Design review of a minibinder against the flavin prenyltransferase UbiX

The starting design is a 63-residue minibinder that sits along an exposed stretch of UbiX from Euryarchaeota.

Target sequence: MTDRVIVGVTGATGQAYAVSALELLDRTDVDVHLIVSDAARVTLRQETDYAVGDLLELGDTVHDIDNIGAKTASGSFRTAGMLITPCSMKTLAAIAHGYSGNLITRSADVTLKERRPLVLMPRESPFNRIHLENMLTVTDAGGIVVPPFPSFYQRPDSVEEMVDTTMKRALSQLGVDLEHDEWDGVGA

Starting binder sequence: SSEITIEIELDGGKKLELDFSNKKSSEKFASILKEIFKENGKKNVEVEKDEDGFIFIKKKKEQ

Predicted starting complex, target first:
């Protein structure tokens, strides 16, 4: 059973994916270490009804993006891995090229170094060749790239259902198993 | 809505739009990624698509 994860939220579109991930994790006993970039704070207000403080309350511990001395920057701080959702193209490039200039990218670097799962959900439109090659580079380093393209095989009843289904699949890469839960209880 | 679409910029500035309400769009995106990986000589990376159409880009399991 997964005991602890790091969640990074960056300024890409798709902040609903971050909200979904954190709300799903809040239903569990998982110890959530949350890092929210300055850009994500802006995009969250633009895209959702969440105040930044409401999002931060879903984290068990919130670390300042500029605190490179935080526990998540140390390999001795054991985690089951890290999820970055949404993952901006800036953050993807930084991780792909080893530029660990903030706590999200430094925590990702530690996660890769310790061979723990690093799950990235890059969001951009359009993706260009540089973006796709950066995804390849992170994957070659041991990362798991899950672009947020939810399946429509069963034609979801709402955008929220689509997002939640996608996030359950991404979280499963960290050993968080929500697929057997009554998922229609998420909004209760 | 924009949550279900992606654009990929092709050579010459032409954009390809993929609407993931269509299962064939997942297959096309996976095919594009596999082609780029092949061009870069990366044999240890795979694009998995599960039965529900979710795409995972991972290192191949060691044989």

All structures and binding effects here are predictions from computed models, not measurements. Residues numbered above 100 belong to the target, and the rest are the binder's unless noted.

The binder's first strand pairs with the target backbone at Phe127, and its fourth strand does the same at Val145. Between them, its helix covers a hydrophobic surface formed by Phe127, Leu132, Leu136, Pro147 and Phe149. Salt bridges reach Arg129, Asp140 and Arg169. This design is the first running best.

Step 1. The changes are Asp11Glu, Phe29Asp, Asn40Glu and Val45Met. Asp11 grazes Arg129, helix residue Phe29 rests on Phe127, Leu132, Pro147 and Phe149, Asn40 touches Leu136, and Val45 meets Thr139 and Asp140. The set is predicted to reduce affinity sharply and is dropped. No reliable bound arrangement emerges. Placing a carboxylate on the hydrophobic patch at position 29 is the likeliest cause, though it is not tested alone.

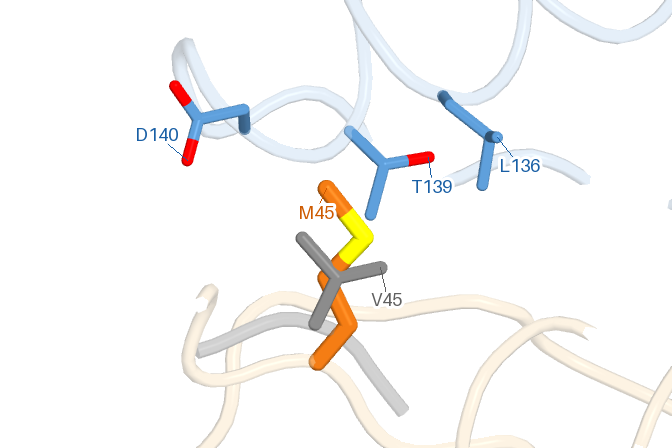
Val45Met near Leu136, Thr139 and Asp140, with the old side chain gray, the new one orange and target residues blue. Each close-up shows one of several predicted models, with close polar atoms joined by dashes; the text counts only contacts that most of the models share.

Step 2. Glu7Val and Ile57Leu alter the pairing strands, where Glu7 contacts Ser125, Pro126 and Phe127, and Ile57 contacts Thr139 and Val145. Carrying both, the binder is expected to bind much like the running best, which stays. Val7 loses a backbone hydrogen bond to Ser125, and Leu57 repeats the old contacts. Both strand pairings survive, plausibly because they depend on backbone atoms.

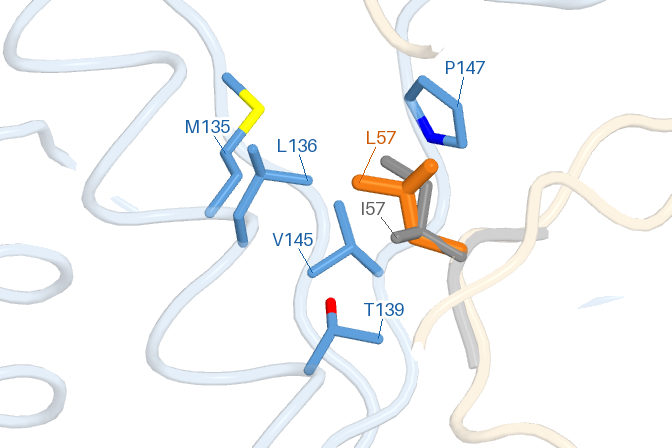
Ile57Leu beside target Met135, Thr139, Val145 and Pro147.

Step 3. Glu7Gln revisits the strand residue lying along Ser125 to Phe127, and Asn40Lys replaces a helix contact with Leu136. In the model, the pair raises affinity and becomes the running best. Gln7 keeps the glutamate's contacts, Lys40 forms a salt bridge with Glu133, and Ile36 now touches Arg129. The new charge pair is a reasonable explanation, although removing the charge at position 7 may also help.

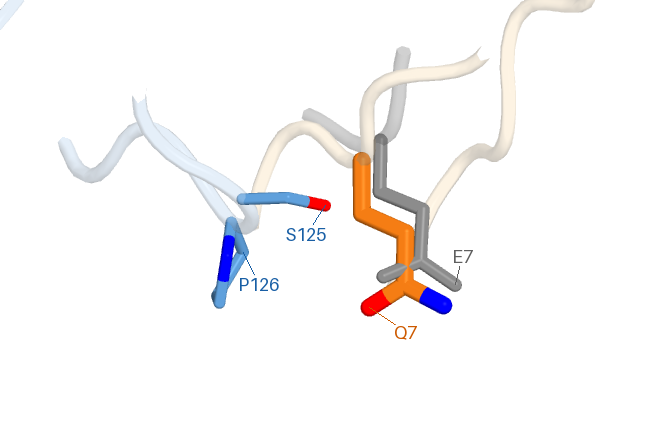
Glu7Gln next to target Ser125 and Pro126.

Step 4. Glu39Trp replaces the helix's salt bridge partner for Arg129. Phe54Gln replaces a fourth-strand ring lying against Ser151, Thr165, Thr166 and Arg169. The computed effect on binding is strongly unfavorable, and neither is kept. The model cannot place the binder with confidence. The lost charge pair, the bulky indole or the missing ring could each be responsible.

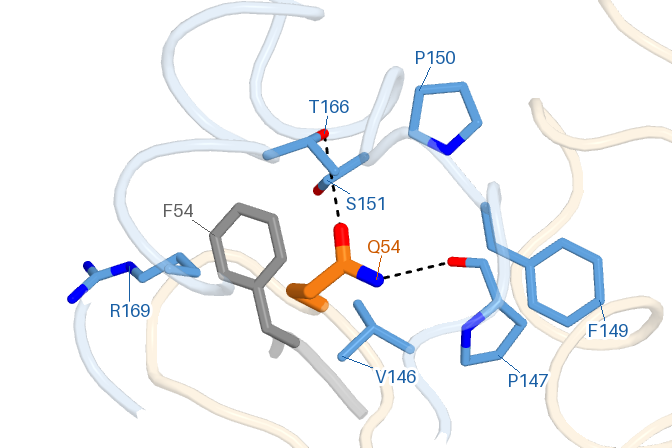
Phe54Gln among target Phe149, Ser151, Thr166 and Arg169.

Step 5. This step combines Ile6Glu, Phe20Val, Phe37Trp and Lys58Val. Ile6 touches Phe127, Phe20 touches Phe149 and Pro150, Phe37 touches Leu136, and Lys58 lies on Ile144 while hydrogen bonding to Gln173. Modelled this way, the variant appears a much weaker binder and is set aside. Glu6 gains a salt bridge to Arg123 and Trp37 reaches Asp140, but the binder shifts, breaking the Asn44 bond to Asp140 and the Asp50 bridge to Arg169. The local gains apparently do not repay the disturbed fit.

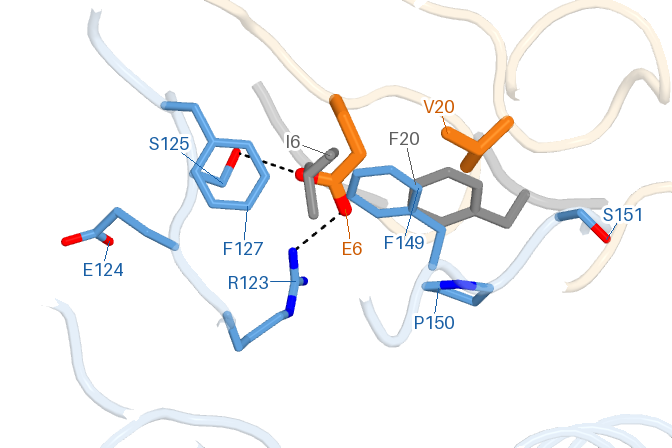
Ile6Glu and Phe20Val with target Arg123, Ser125, Phe127, Phe149 and Pro150.

Step 6. Ile6Gln changes the strand residue on Phe127, and Phe56Tyr changes the ring against Ile144, Val146, Arg169 and Gln173. Together they are predicted to enhance affinity, and both carry forward. Gln6 covers Phe127 and Phe149 and hydrogen bonds to the Glu124 backbone, while Tyr56 retains only Val146 and Gln173. Glutamine may suit this spot because its stem can lie on the rings while its uncharged amide reaches backbone, though the pair shares the credit.

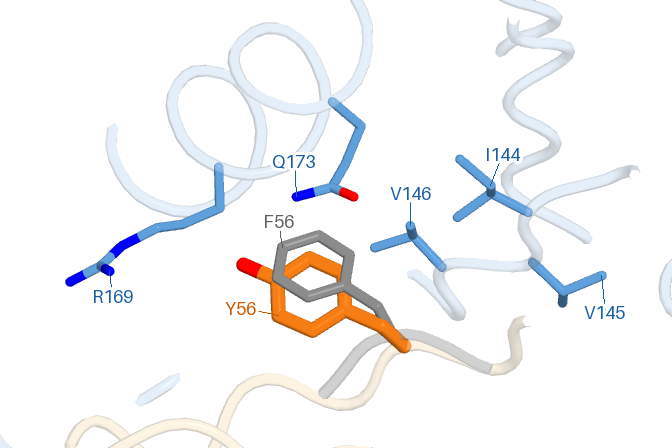
Phe56Tyr beside target Ile144, Val146, Arg169 and Gln173.

Step 7. The changes are Asp11Phe, Leu33Lys, Asn44Ser and Lys58Asn. Asp11 by now forms a salt bridge with Arg129, Leu33 rests on Leu132, Asn44 hydrogen bonds to Asp140, and Lys58 meets Ile144 and Gln173. With these, the binder is expected to bind far worse than the running best, so they are discarded. No dependable complex is found. Lysine probably suits the greasy Leu132 surface poorly, and several polar links are put at risk as well.

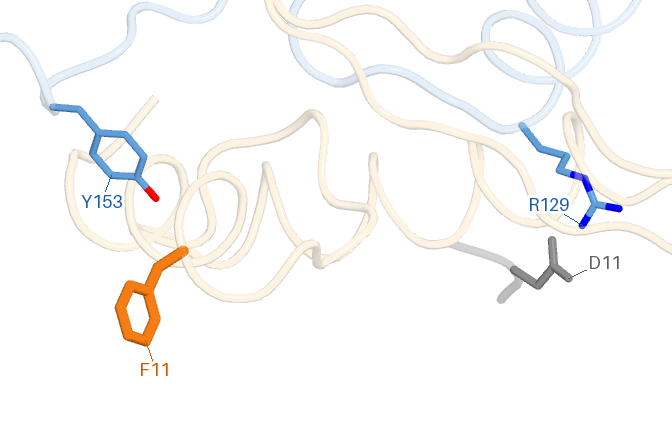
Asp11Phe near target Arg129 and Tyr153, with the variant laid onto the earlier design's position.

Step 8. Glu39Gln neutralizes the residue bridging to Arg129, and Glu51Pro changes a loop residue that only brushes Tyr153. The pair leaves computed affinity about unchanged and is not adopted. Gln39 hydrogen bonds to Arg129, and Pro51 makes no lasting contact. A neutral polar partner seems enough here, so charge loss alone is unlikely to explain step 4.

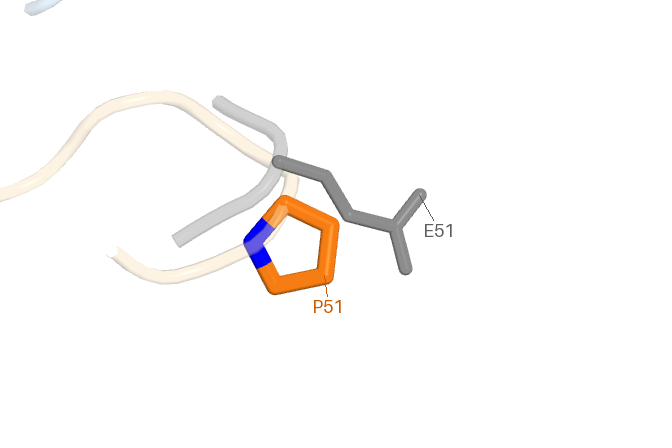
Glu51Pro, with no target residue close enough to be drawn.

Step 9. Ile8Val changes a residue with little target contact, while Phe54Gln, Tyr56Trp and Ile57Met rework the fourth strand. Phe54 lies against Ser151, Thr165, Thr166 and Arg169, Tyr56 against Val146 and Gln173, and Ile57 against Thr139 and Val145. The predicted effect is favorable, making this the running best. Gln54 hydrogen bonds to the Phe149 backbone, Trp56 adds Ile144 and Arg169, and Met57 extends to Met135 and Pro147. The larger side chains at 56 and 57 probably fill this surface more fully. Since Gln54 is tolerated here, suspicion for step 4 moves toward Trp39, although the neighbors differ.

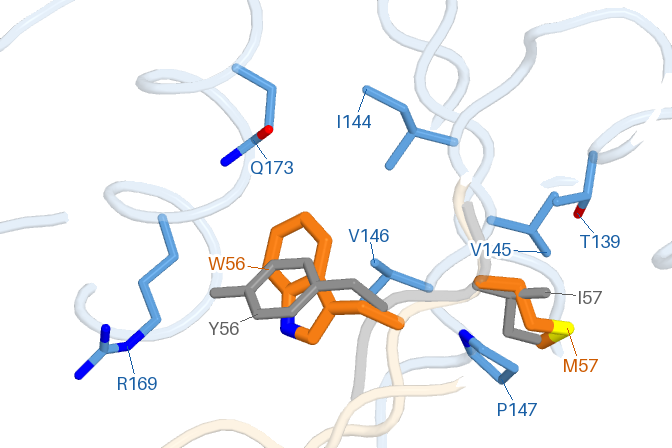
Ile57Met and Tyr56Trp along target Thr139, Ile144, Val146, Pro147 and Arg169.

Step 10. Glu9Ala shortens a strand residue that pairs with Phe127 and touches Asn128. Phe29Tyr adds a hydroxyl to the ring on Phe127, Leu132, Pro147 and Phe149. The modelled variant looks far weaker and goes no further. Ala9 keeps the pairing but loses Asn128, and Tyr29 loses Leu132 and Pro147. The hydrophobic patch may have no room or bonding partner for a hydroxyl.

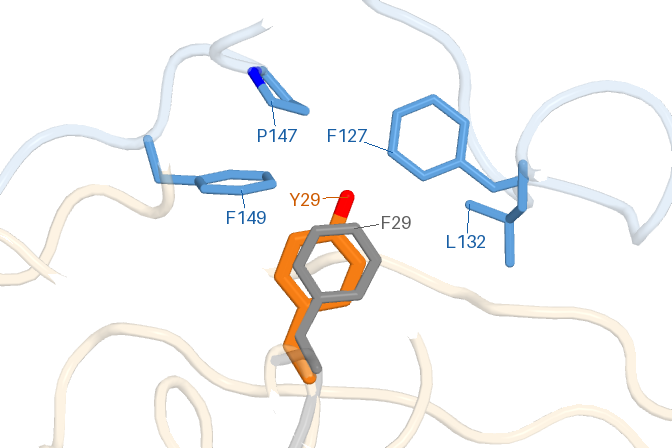
Phe29Tyr among target Phe127, Leu132, Pro147 and Phe149.

Step 11. Gln6His replaces the contact with Glu124, Phe127 and Phe149, and Val45Asp replaces a third-strand residue against Leu136, Thr139 and Asp140. They are predicted to cut affinity severely, and the running best stands. The binder's placement becomes uncertain. Asp45 would put a negative charge beside Asp140, a plausible repulsion, and histidine may not reproduce glutamine's reach.

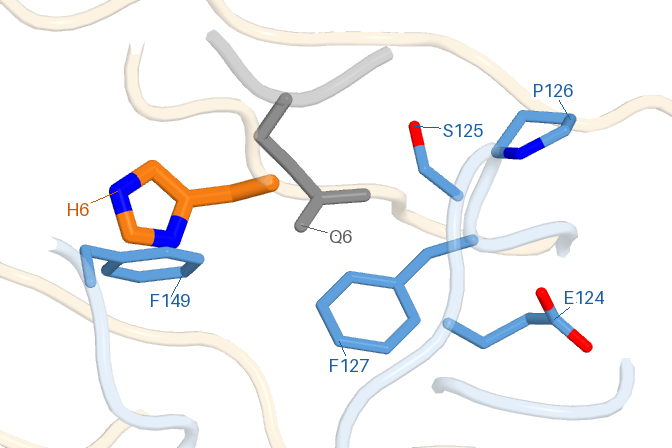
Gln6His near target Glu124, Phe127 and Phe149, with the variant laid onto the earlier design's position.

Step 12. The changes are Glu9Ile, Lys42Leu and Lys59Arg. Glu9 contacts Phe127 and Asn128, loop residue Lys42 touches Leu136 and forms a salt bridge with Asp140, and Lys59 meets Asp140 and Gly142. Carrying them, the binder is expected to bind better, and it becomes the running best. Ile9 trades Asn128 for Pro126, Leu42 keeps its packing without the bridge, and Arg59 preserves a hydrogen bond to the Asp140 backbone. Leu33 and Ile36 gain Leu136 as Lys40 and Val45 leave it. Better hydrophobic cover may explain the gain. Asn128 appears dispensable, which points toward Tyr29 in step 10.

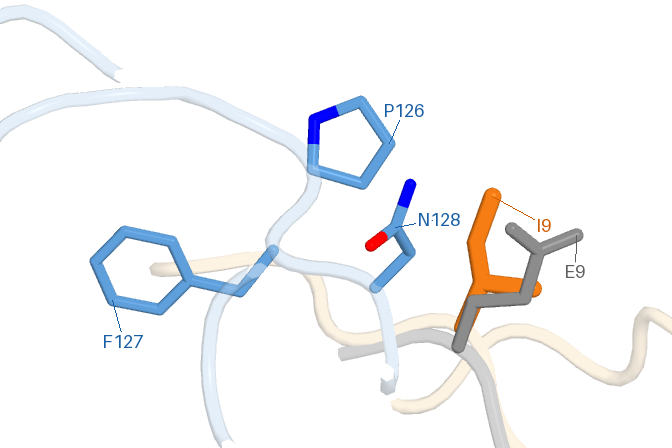
Glu9Ile beside target Pro126, Phe127 and Asn128.

Step 13. This step tries Gln6Arg, Phe29Leu, Lys40Arg and Lys58Val. Gln6 contacts Glu124, Phe127 and Phe149, Phe29 spans the hydrophobic patch, Lys40 bridges to Glu133, and Lys58 touches Ile144. The set lowers modelled affinity greatly and is dropped. Arg40 keeps the bridge, but Arg6 has no stable contact, Leu29 holds only Phe149, and Val58 scarcely reaches the target. Thinner cover of Phe127 and its neighbors is a likely cause.

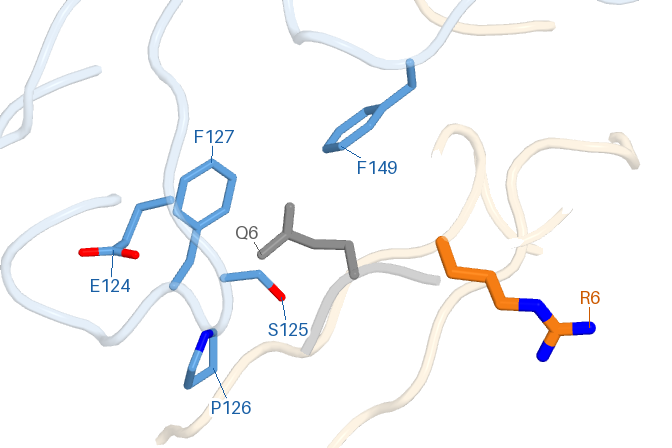
Gln6Arg near target Glu124, Phe127 and Phe149.

Step 14. Ile36Val trims a helix residue on Arg129, Leu132 and Leu136. Asn44Arg lengthens a loop residue just short of Asp140, and Gln54Tyr replaces the contact with Pro148 and Phe149. The computed effect is strongly unfavorable, and none is kept. Arg44 bridges to Asp140, and Tyr54 hydrogen bonds to Thr166 and the target's Tyr17. However, Val36 loses Leu132, Leu33 loses Leu136, and the bond from position 54 to the Phe149 backbone disappears. These losses may outweigh the new polar links.

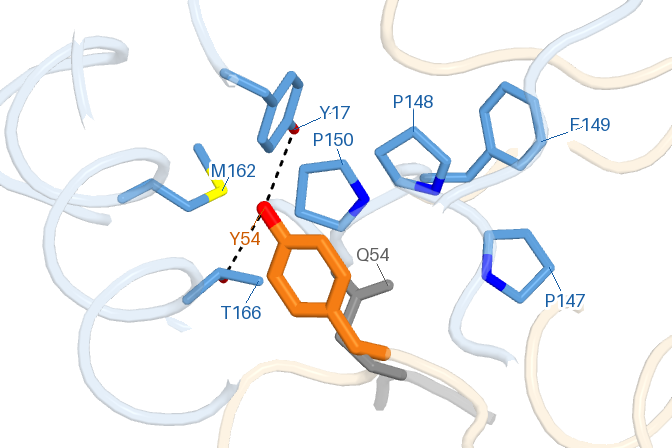
Gln54Tyr among target Tyr17, Pro148, Pro150, Met162 and Thr166.

Step 15. Ile4Tyr changes a loop residue on Phe152. It comes with Ile36Val and Gln54Tyr, again altering the helix contact with Leu132 and the strand contact with Phe149. In the model this variant seems a far weaker binder, and it is set aside. Tyr4 moves to Pro150, both Val36 and Leu33 lose Leu132, and Tyr54 sits where Phe54 once did. The shared changes are suspects but are never separated. Since earlier running bests accommodate a ring at 54, poorer helix packing may matter more.

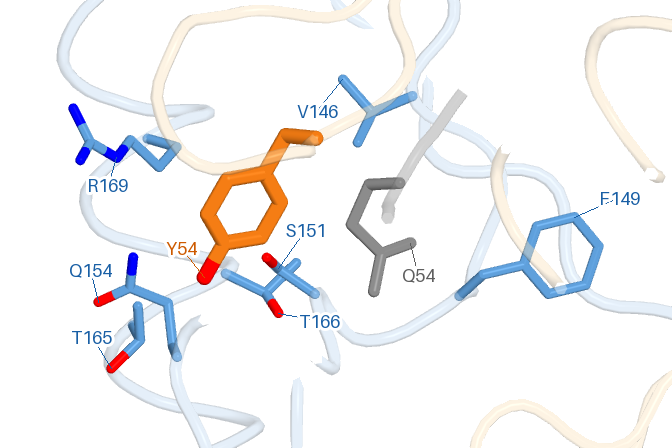
Gln54Tyr beside target Ser151, Thr165, Thr166 and Arg169.

Step 16. Glu3Ile changes a residue that skims Pro150, and Lys23Ile changes one that lies on Tyr153 and makes a backbone hydrogen bond to it. The pair is predicted to preserve affinity, and the running best stays. Ile3 finds no consistent contact, while Ile23 keeps the packing without the bond. These peripheral positions seem to contribute little.

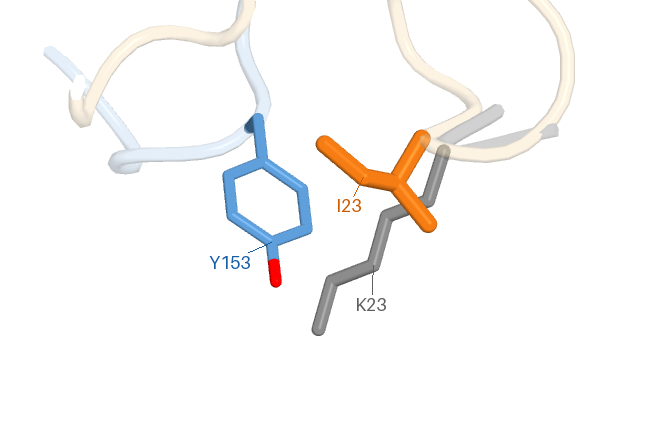
Lys23Ile next to target Tyr153.

Step 17. Ile55Met changes a fourth-strand residue only loosely near Val145 to Pro147. Met57Arg replaces the residue that pairs with Val145 and covers Met135, Leu136, Thr139 and Pro147. With both, the binder is expected to bind far worse, and they are discarded. Arg57 loses that pairing and packing and hydrogen bonds to Gln173, while Met55 takes up the surface associated with Trp56. The strand probably rearranges to keep the charge out of a hydrophobic site, and helix contacts with Leu132, Leu136 and Pro147 are lost too.

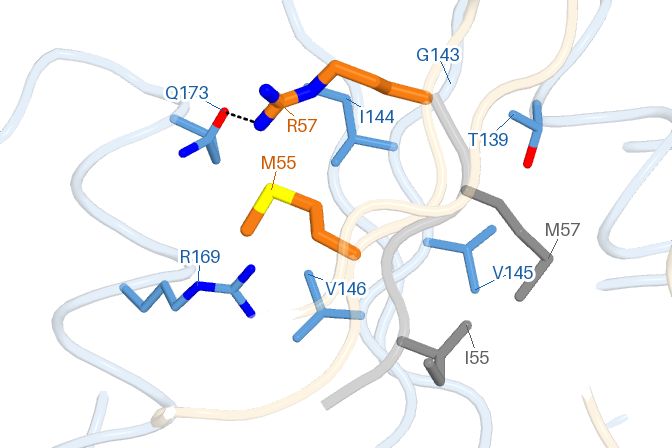
Met57Arg and Ile55Met along target Thr139, Ile144, Val146, Arg169 and Gln173.

The overall best is the design from step 12, which also retains changes from steps 3, 6 and 9. It has a confidently modelled interface and is predicted to bind far better than the start.

Final binder sequence: SSEITQQVILDGGKKLELDFSNKKSSEKFASILKEIFKEKGLKNVEVEKDEDGQIWMKRKKEQ

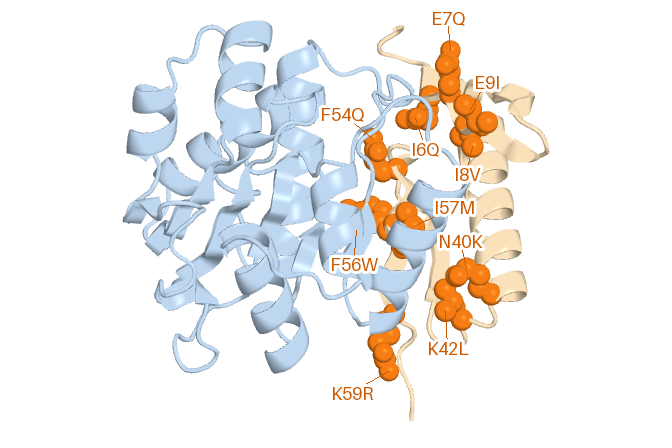
The whole final complex, with the target pale blue, the binder pale orange and side chains that differ from the start as orange spheres.

Because the changes come in groups, preferences at single positions remain inferences. The predictions favor a binder that pairs its strands with the target backbone at Phe127 and Val145 and covers the hydrophobic surface between them. That means phenylalanine at 29, aliphatic side chains at 33, 36 and 45, methionine at 57, and a large aromatic at 56 against Ile144 and Val146. Isoleucine at 9 and leucine at 42 fit the same pattern.

At the edges, the models favor glutamine at 6 and 54 to reach the target backbone, a positive residue at 40 for Glu133, glutamate or glutamine at 39 for Arg129, and acidic residues at 50 to 52 for Arg169. They argue against charges at 29, 33, 45 and 57, tyrosine or leucine at 29, tryptophan at 39, and new polar contacts that come at the cost of central packing.